# Shaping a minibinder against a nematode kinase

The starting design is a 64-residue minibinder that lays its fourth strand alongside a strand of its target, serine/threonine-protein kinase 1 from Rhabditida. Every structure and binding verdict here comes from computation, with no experiment behind it.

Target sequence, possibly one domain of the protein: MRSNVSAWAIVEEHKVPLEIALLYHCRAIKGVVSMLDWFERPDGYIIVMERPKPACDLFDFISDRGALDEPVARALFKQIVLTTIGCARKRVVHRDIKDENIIIDTTTGKLKLIDFGSGAFLDPAKPKFVDFEAYID

Starting binder: MRRRRIPSAELVLTGGGIKIYVDEEDAVDISDAIDIIVALSVGPETTLFVRINDEDYTLKYRKL

Computed backbone of the complex, before any changes:
């Protein structure tokens, strides 16, 4: 049966970079940057994404403040874990989670994972140890 | 690597992105931003930060 979620079918009917497919599967996950649109060109693709405001990446956030209090670090880490679990439920793994690939809304403290360019779909037939590397912090 | 806000009249590359601020009075939309990122592209992947009507967007152009 074909899904009536036409945006999903249209993306899957077109050859797109894996990153677009990964972002598309994760559109509803709050801890993931939202892909708003994408465009084909003869020589490549363009991805349009939201950018939280005010925001900076987590690397800059930590650099500006030095080492984080343990409670703050724990709260941020919890968000990252919950987001990766959400992605895994969509069969998506990011594989490049680091402070440079996480944006923090400095007003709310909410995190969004960016740059799925190294990501992959989980294959149920693959060994667990391959998926293990995709969940490192 | 730090990214700094770029004044609307100047482009300064810091930390791997270009940020362009466009007043709400300008006729800039996503199509214009696409033309800009394509024009600025020099490698396999280019990122452009754009503000349109007080909303911020990230565009990524990936060459295949």
């Amino acid at each position: 049966m074909r899904s009536n979620v036409s945006a999903w079918a249209i993306v899957e009917e077109h050859k797109v970079p894996l990153e677009i497919a990964l972002l598309y599967h994760c559109r509803a996950i709050k801890g993931v940057v939202s892909m708003l649109d994408w465009f084909e060109r003869p020589d490549g693709y363009i991805i349009v994404m939201e950018r939280p405001k005010p925001a900076c990446d987590l690397f800059d956030f930590i650099s500006d403040r030095g080492a984080l209090d343990e409670p703050v670090a724990r709260a941020l880490f919890k968000q990252i874990v919950l987001t990766t679990i959400g992605c895994a439920r969509k069969r998506v793994v990011h594989r490049d989670i680091k402070d440079e690939n996480i944006i923090i809304d400095t007003t709310t403290g909410k995190l969004k994972l960016i740059d799925f360019g190294s990501g992959a779909f989980l294959d149920p037939a693959k060994p667990k140890f391959v998926d293990f590397e995709a969940y490192i912090d | 690597m730090r990214r700094r806000r770029i004044p609307s009249a100047e482009l300064v590359l810091t930390g791997g992105g270009i940020k362009i601020y466009v007043d709400e009075e300008d006729a800039v939309d996503i199509s214009d931003a696409i033309d800009i990122i394509v024009a600025l592209s020099v490698g396999p992947e280019t990122t452009l930060f754009v503000r349109i009507n007080d909303e911020d967007y990230t565009l990524k152009y990936r060459k295949l």

Backbone hydrogen bonds join binder Asp56, Thr58, Lys60, Arg62 and Leu64 to target Arg51, Met49, Ile47, Tyr45 and Asp43, respectively. Between them, binder Tyr57, Leu59 and Tyr61 rest against the target, and the binder's helix adds contacts through Ile30, Ile34 and Val38.

## The pairing strand

Does changing binder tyrosine 57 to phenylalanine and leucine 64 to isoleucine weaken binding? Yes, predicted binding falls sharply. In the starting design, Tyr57 touches target Leu36, while Leu64 lies against target Gly44 and Tyr45. The variant cannot be placed reliably on the target, so contacts do not explain why such modest mutations cost so much.

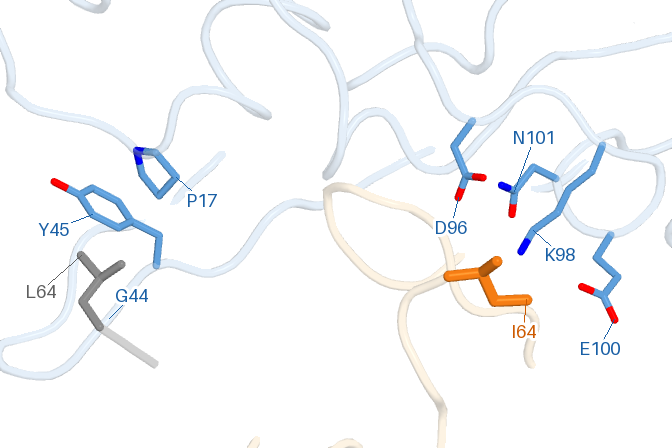
Leucine 64 to isoleucine on the earlier pose, with the old side chain gray, the new one orange, and target residues including Gly44 and Tyr45 blue. Here and below, any dashes link polar atoms that lie close in one sampled model; a bond that most other predictions lack is treated as absent in the text.

Would isoleucine 34 to valine, tyrosine 57 to leucine, threonine 58 to phenylalanine and tyrosine 61 to lysine be expected to raise or lower binding? Lower it, most likely by a lot, and no dependable complex emerges. Binder Tyr61 normally hydrogen-bonds to target Arg41 and Asp43 and covers Ile46, a combination lysine probably cannot supply. The other mutations alter residues touching target Phe39, Leu36 and Met49, so the blame may be shared.

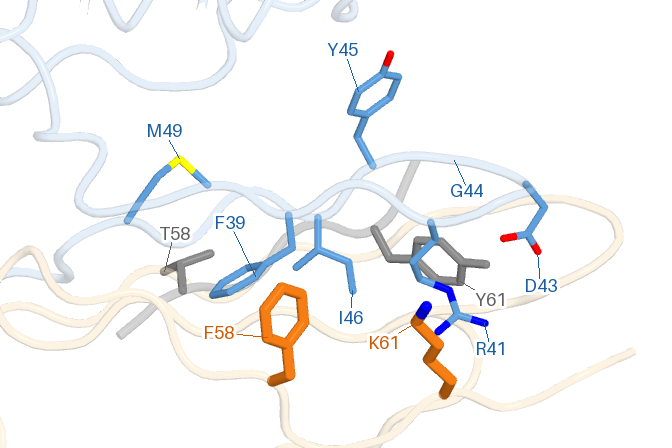
Tyrosine 61 to lysine and threonine 58 to phenylalanine on the earlier pose, with target Arg41, Asp43, Ile46 and Met49.

Does lysine 60 to alanine weaken or strengthen binding? It strengthens predicted binding, and this design becomes the current lead. Binder Lys60 forms salt bridges with target Glu19 and Asp115; alanine gives them up and keeps the backbone bond to target Ile47. Perhaps pulling a charge away from water beside this hydrophobic residue costs more than the bridges repay.

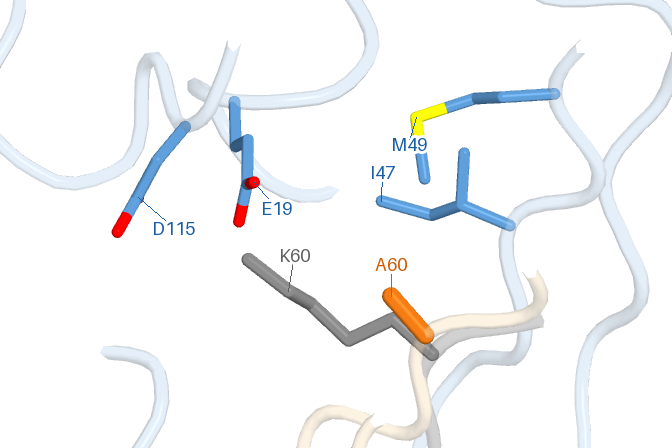
Lysine 60 to alanine, with target Glu19, Ile47, Met49 and Asp115.

## The acidic patch and the strand's middle

With serine 8 to asparagine, glycine 15 to arginine, glycine 17 to arginine and isoleucine 37 to leucine, does the binder hold more tightly than the current lead? Yes, it is predicted to, and all four mutations carry forward. Neither glycine has a lasting contact, whereas Arg15 forms salt bridges with target Asp57, Asp60 and Glu100 and leans on Phe59. Binder Arg17 hydrogen-bonds to target Asn101, though near the positive Lys98. Binder position 8 stays clear of the target and position 37 only grazes its Ile46, so the arginines are the likeliest contributors, although neither is tested alone here.

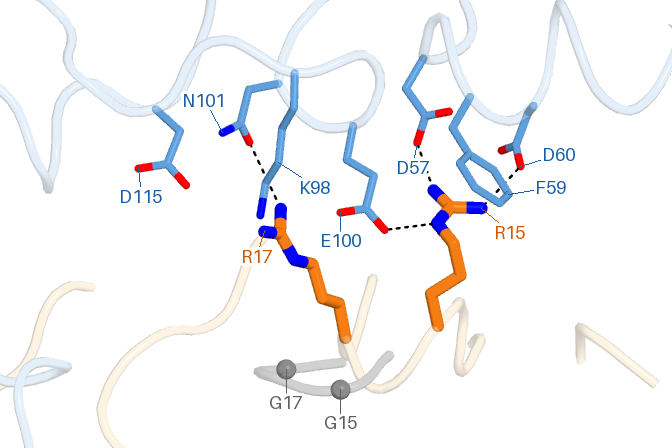
Glycines 15 and 17 to arginine, with target Asp57, Phe59, Asp60, Glu100 and Asn101.

Should we expect tyrosine 57 to phenylalanine to leave binding intact, or change it? Predicted binding stays about the same, and the current lead keeps tyrosine. Either ring rests on target Leu36, so the hydroxyl seems dispensable. The earlier loss with this mutation therefore points to isoleucine at binder position 64, alone or in combination.

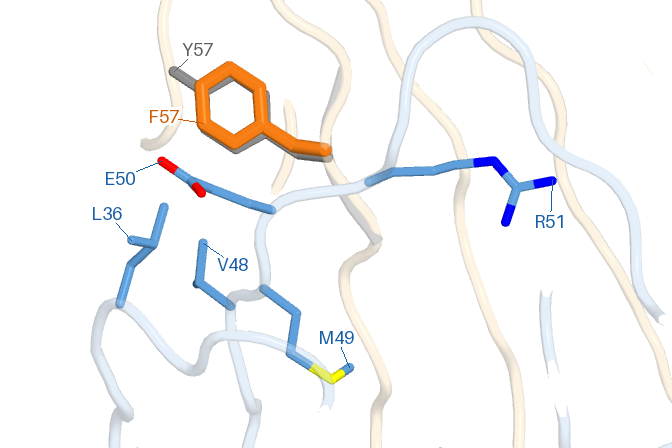
Tyrosine 57 to phenylalanine, with target Leu36 and Val48.

Compared with the current lead, do threonine 14 to glutamate and alanine 60 to methionine improve binding? Yes, modelled binding improves, and both are kept. Binder Met60 retains the backbone bond to target Ile47 and now packs against that residue too. Binder Thr14 has no regular contact, and Glu14 sits near the like-charged target Asp60. The new hydrophobic contact is the more plausible benefit, though the two effects are not separated.

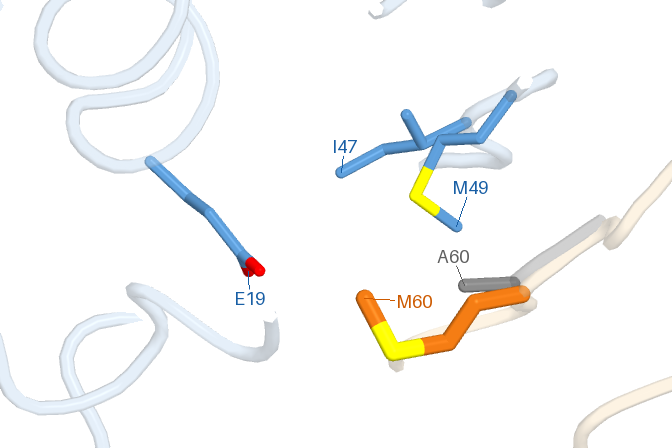
Alanine 60 to methionine, with target Glu19, Ile47 and Met49.

Does changing binder arginine 51 to aspartate and tyrosine 61 to asparagine weaken binding? Yes, severely in the prediction, which finds no convincing placement. Binder Arg51 lies against target Lys53, where an acid might seem welcome. Asparagine, however, is probably too short to reproduce the tyrosine's contacts with target Arg41, Asp43 and Ile46. Either mutation could contribute.

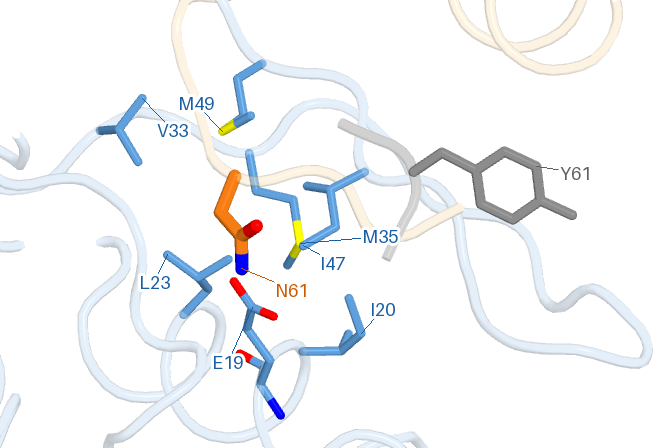
Tyrosine 61 to asparagine on the earlier pose, with target Glu19, Ile47 and Met49.

Would arginine 15 to serine with methionine 60 to lysine raise or lower binding? Lower it greatly, according to the model. Binder Ser15 loses the salt bridges to target Asp57, Asp60 and Glu100, and binder Glu14 now lies close to more of these acids. Binder Lys60 regains its bridges to target Glu19 and Asp115 but lacks methionine's packing against Ile47. Both mutations plausibly hurt.

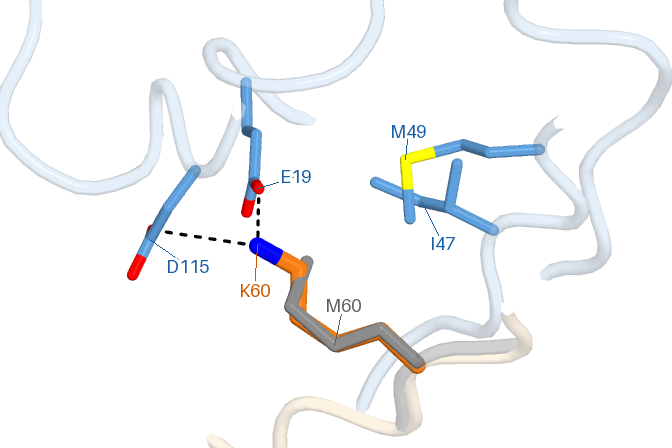
Methionine 60 to lysine, with target Glu19, Ile47, Met49 and Asp115.

Does methionine 60 to threonine weaken or strengthen binding? It weakens predicted binding drastically, leaving no trustworthy pose. Threonine generally suits strands, but its hydroxyl may be poorly tolerated where methionine meets the nonpolar target Ile47.

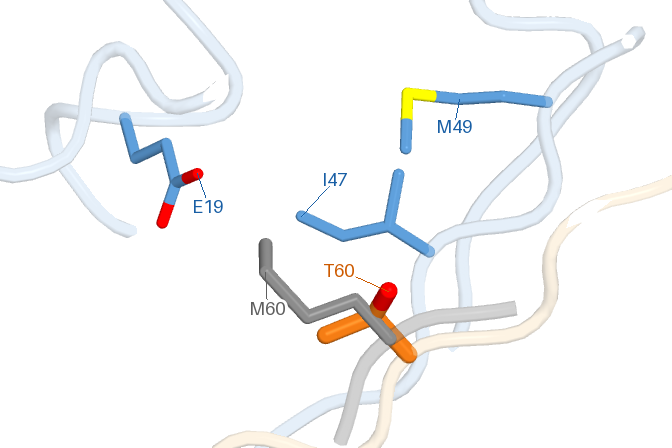
Methionine 60 to threonine, with target Glu19, Ile47 and Met49.

Does a design with arginine 15 to glycine, glutamate 55 to arginine, aspartate 56 to leucine and methionine 60 to lysine bind more tightly than the current lead? No, computed binding is far weaker, and the binder sits differently. Its positions 15, 55 and 60 make no stable contact. Binder Asp56 pairs with target Arg51 and touches Lys53, whereas Leu56 only brushes target Met49 and Ile114. Losing holds on both the acidic patch and the strand probably accounts for the drop.

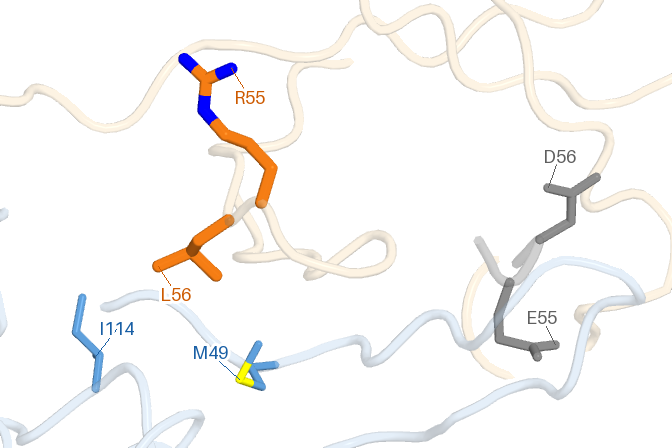
Aspartate 56 to leucine and glutamate 55 to arginine, with target Met49 and Ile114.

Should methionine 60 to valine leave binding intact, or change it? It is expected to leave it about intact, and methionine stays in the current lead. Valine keeps the backbone bond to target Ile47 and shifts its packing to target Met49. Since valine and threonine are nearly the same shape, their contrast suggests that polarity is what this position rejects.

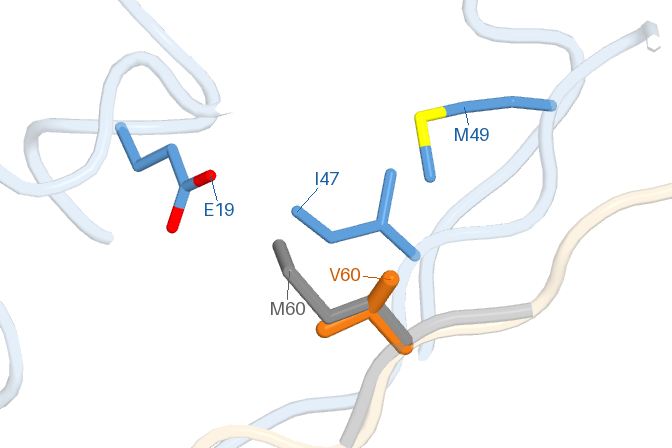
Methionine 60 to valine, with target Glu19, Ile47 and Met49.

Is binding improved by glutamate 14 to lysine together with leucine 59 to asparagine? No, predicted binding declines steeply, and the binder's placement becomes uncertain. Lysine ought to relieve the repulsion from target Asp60. Suspicion therefore falls on binder Asn59, a polar replacement for the leucine lying on target Val48, although the pair cannot be untangled.

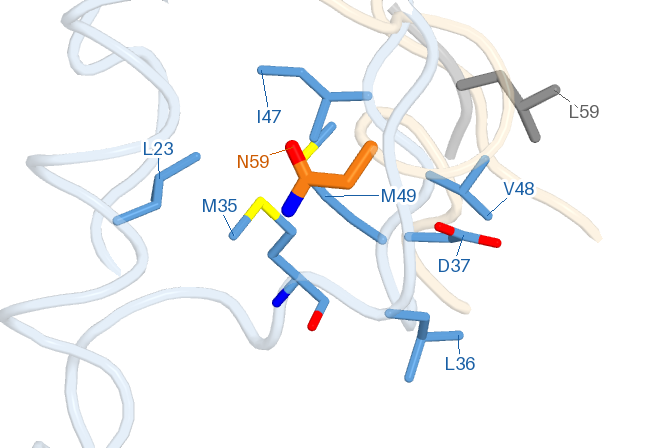
Leucine 59 to asparagine on the earlier pose, with target Leu36, Ile47 and Val48.

## The helix, the tail and the second strand

Do isoleucine 34 to threonine, leucine 59 to phenylalanine, arginine 62 to isoleucine and leucine 64 to phenylalanine weaken binding? Yes, the predicted loss is large, with no credible complex to inspect. In the current lead, Arg62 forms salt bridges with target Glu19 and Asp115, which isoleucine cannot do. The other mutations could disturb packing against target Phe39, Val48 and Val5, so no single cause stands out.

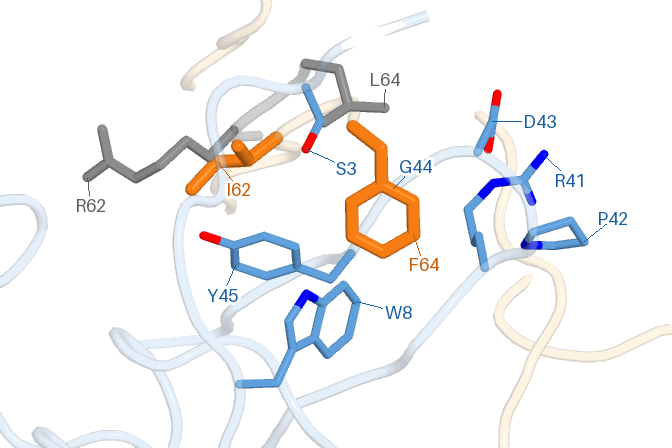
Leucine 64 to phenylalanine and arginine 62 to isoleucine, with target Trp8, Asp43 and Tyr45.

Relative to the current lead, would arginine 17 to threonine and valine 38 to tryptophan be expected to raise or lower binding? Lower it, most likely. By now binder Arg17 has a salt bridge to target Asp115 as well as its bond to Asn101, and threonine keeps neither. Binder Trp38 extends valine's contact with target Arg41 to Gly44, Tyr45 and Ile46, but binder Tyr61 loses its hydrogen bond to that arginine. The added packing apparently fails to compensate.

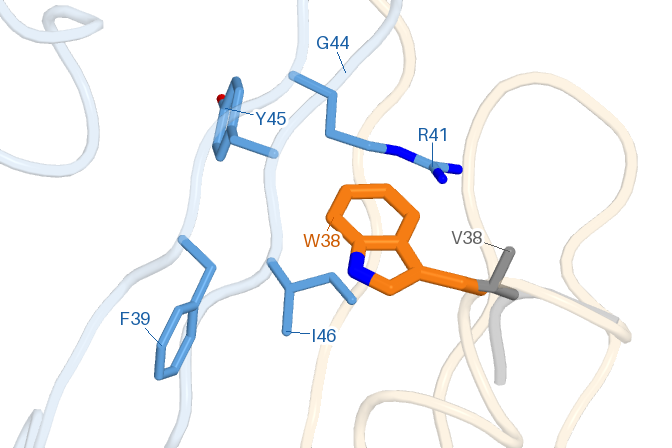
Valine 38 to tryptophan, with target Arg41, Gly44, Tyr45 and Ile46.

Does arginine 17 to tyrosine weaken or strengthen binding? It weakens modelled binding. Tyrosine merely skims target Asp57, and the links to target Asn101 and Asp115 disappear. This single mutation suggests that arginine's polar contacts outweigh any repulsion from target Lys98.

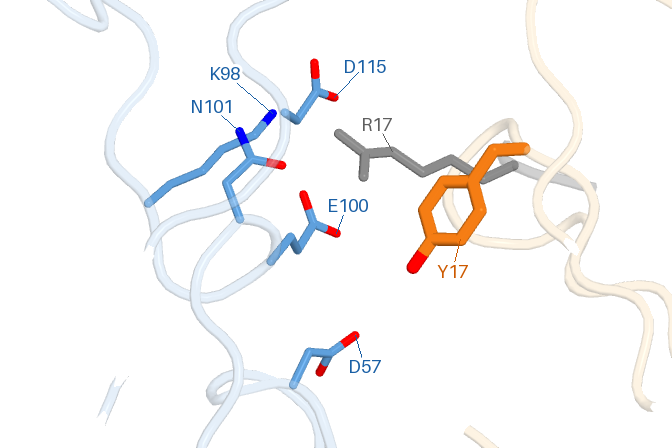
Arginine 17 to tyrosine, with target Asp57, Lys98, Asn101 and Asp115.

With isoleucine 34 to alanine, glutamate 55 to tyrosine, lysine 63 to tyrosine and leucine 64 to tyrosine, does the binder hold more tightly? No, predicted binding is much weaker. Binder Tyr63 still touches target Asp43, and Tyr64 trades target Val5 and Ser6 for a patch including Trp8 and Tyr45. But binder Ala34 no longer reaches target Phe39, Tyr55 finds no partner, and binder Asp54 loses its salt bridge to target Lys53. These losses may outweigh the broader contact at the tail.

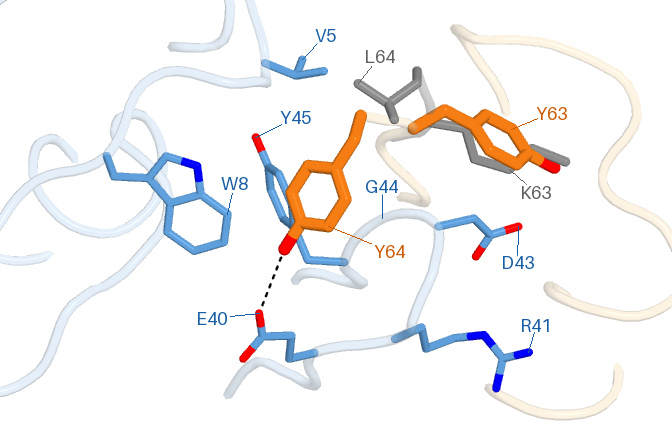
Leucine 64 and lysine 63 to tyrosine, with target Val5, Trp8, Asp43 and Tyr45.

## The interface as a whole

The best design combines serine 8 to asparagine, threonine 14 to glutamate, glycines 15 and 17 to arginine, isoleucine 37 to leucine and lysine 60 to methionine. It is predicted to bind far better than the start, with a confidently modelled interface.

Its sequence: MRRRRIPNAELVLERGRIKIYVDEEDAVDISDAIDILVALSVGPETTLFVRINDEDYTLMYRKL

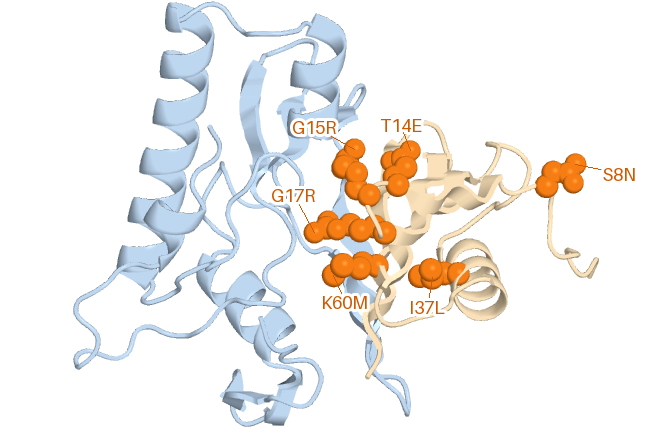
The final complex, with the target pale blue, the binder pale orange and side chains that differ from the start as orange spheres.

The predictions favor a binder that pairs its strand with the target's and lines it with hydrophobic side chains: an aromatic ring at 57, leucine at 59, and methionine or valine at 60. They also favor arginines at binder positions 15 and 17, reaching the target's acidic residues. Binder Ile34, Asp56, Tyr61, Arg62 and Leu64 look worth keeping, although their evidence, like that for Arg15 and Leu59, comes from combined mutations.

The predictions argue against lysine or threonine at binder position 60, even where lysine offers salt bridges, and against giving up established contacts in exchange for larger aromatic side chains on the helix or tail.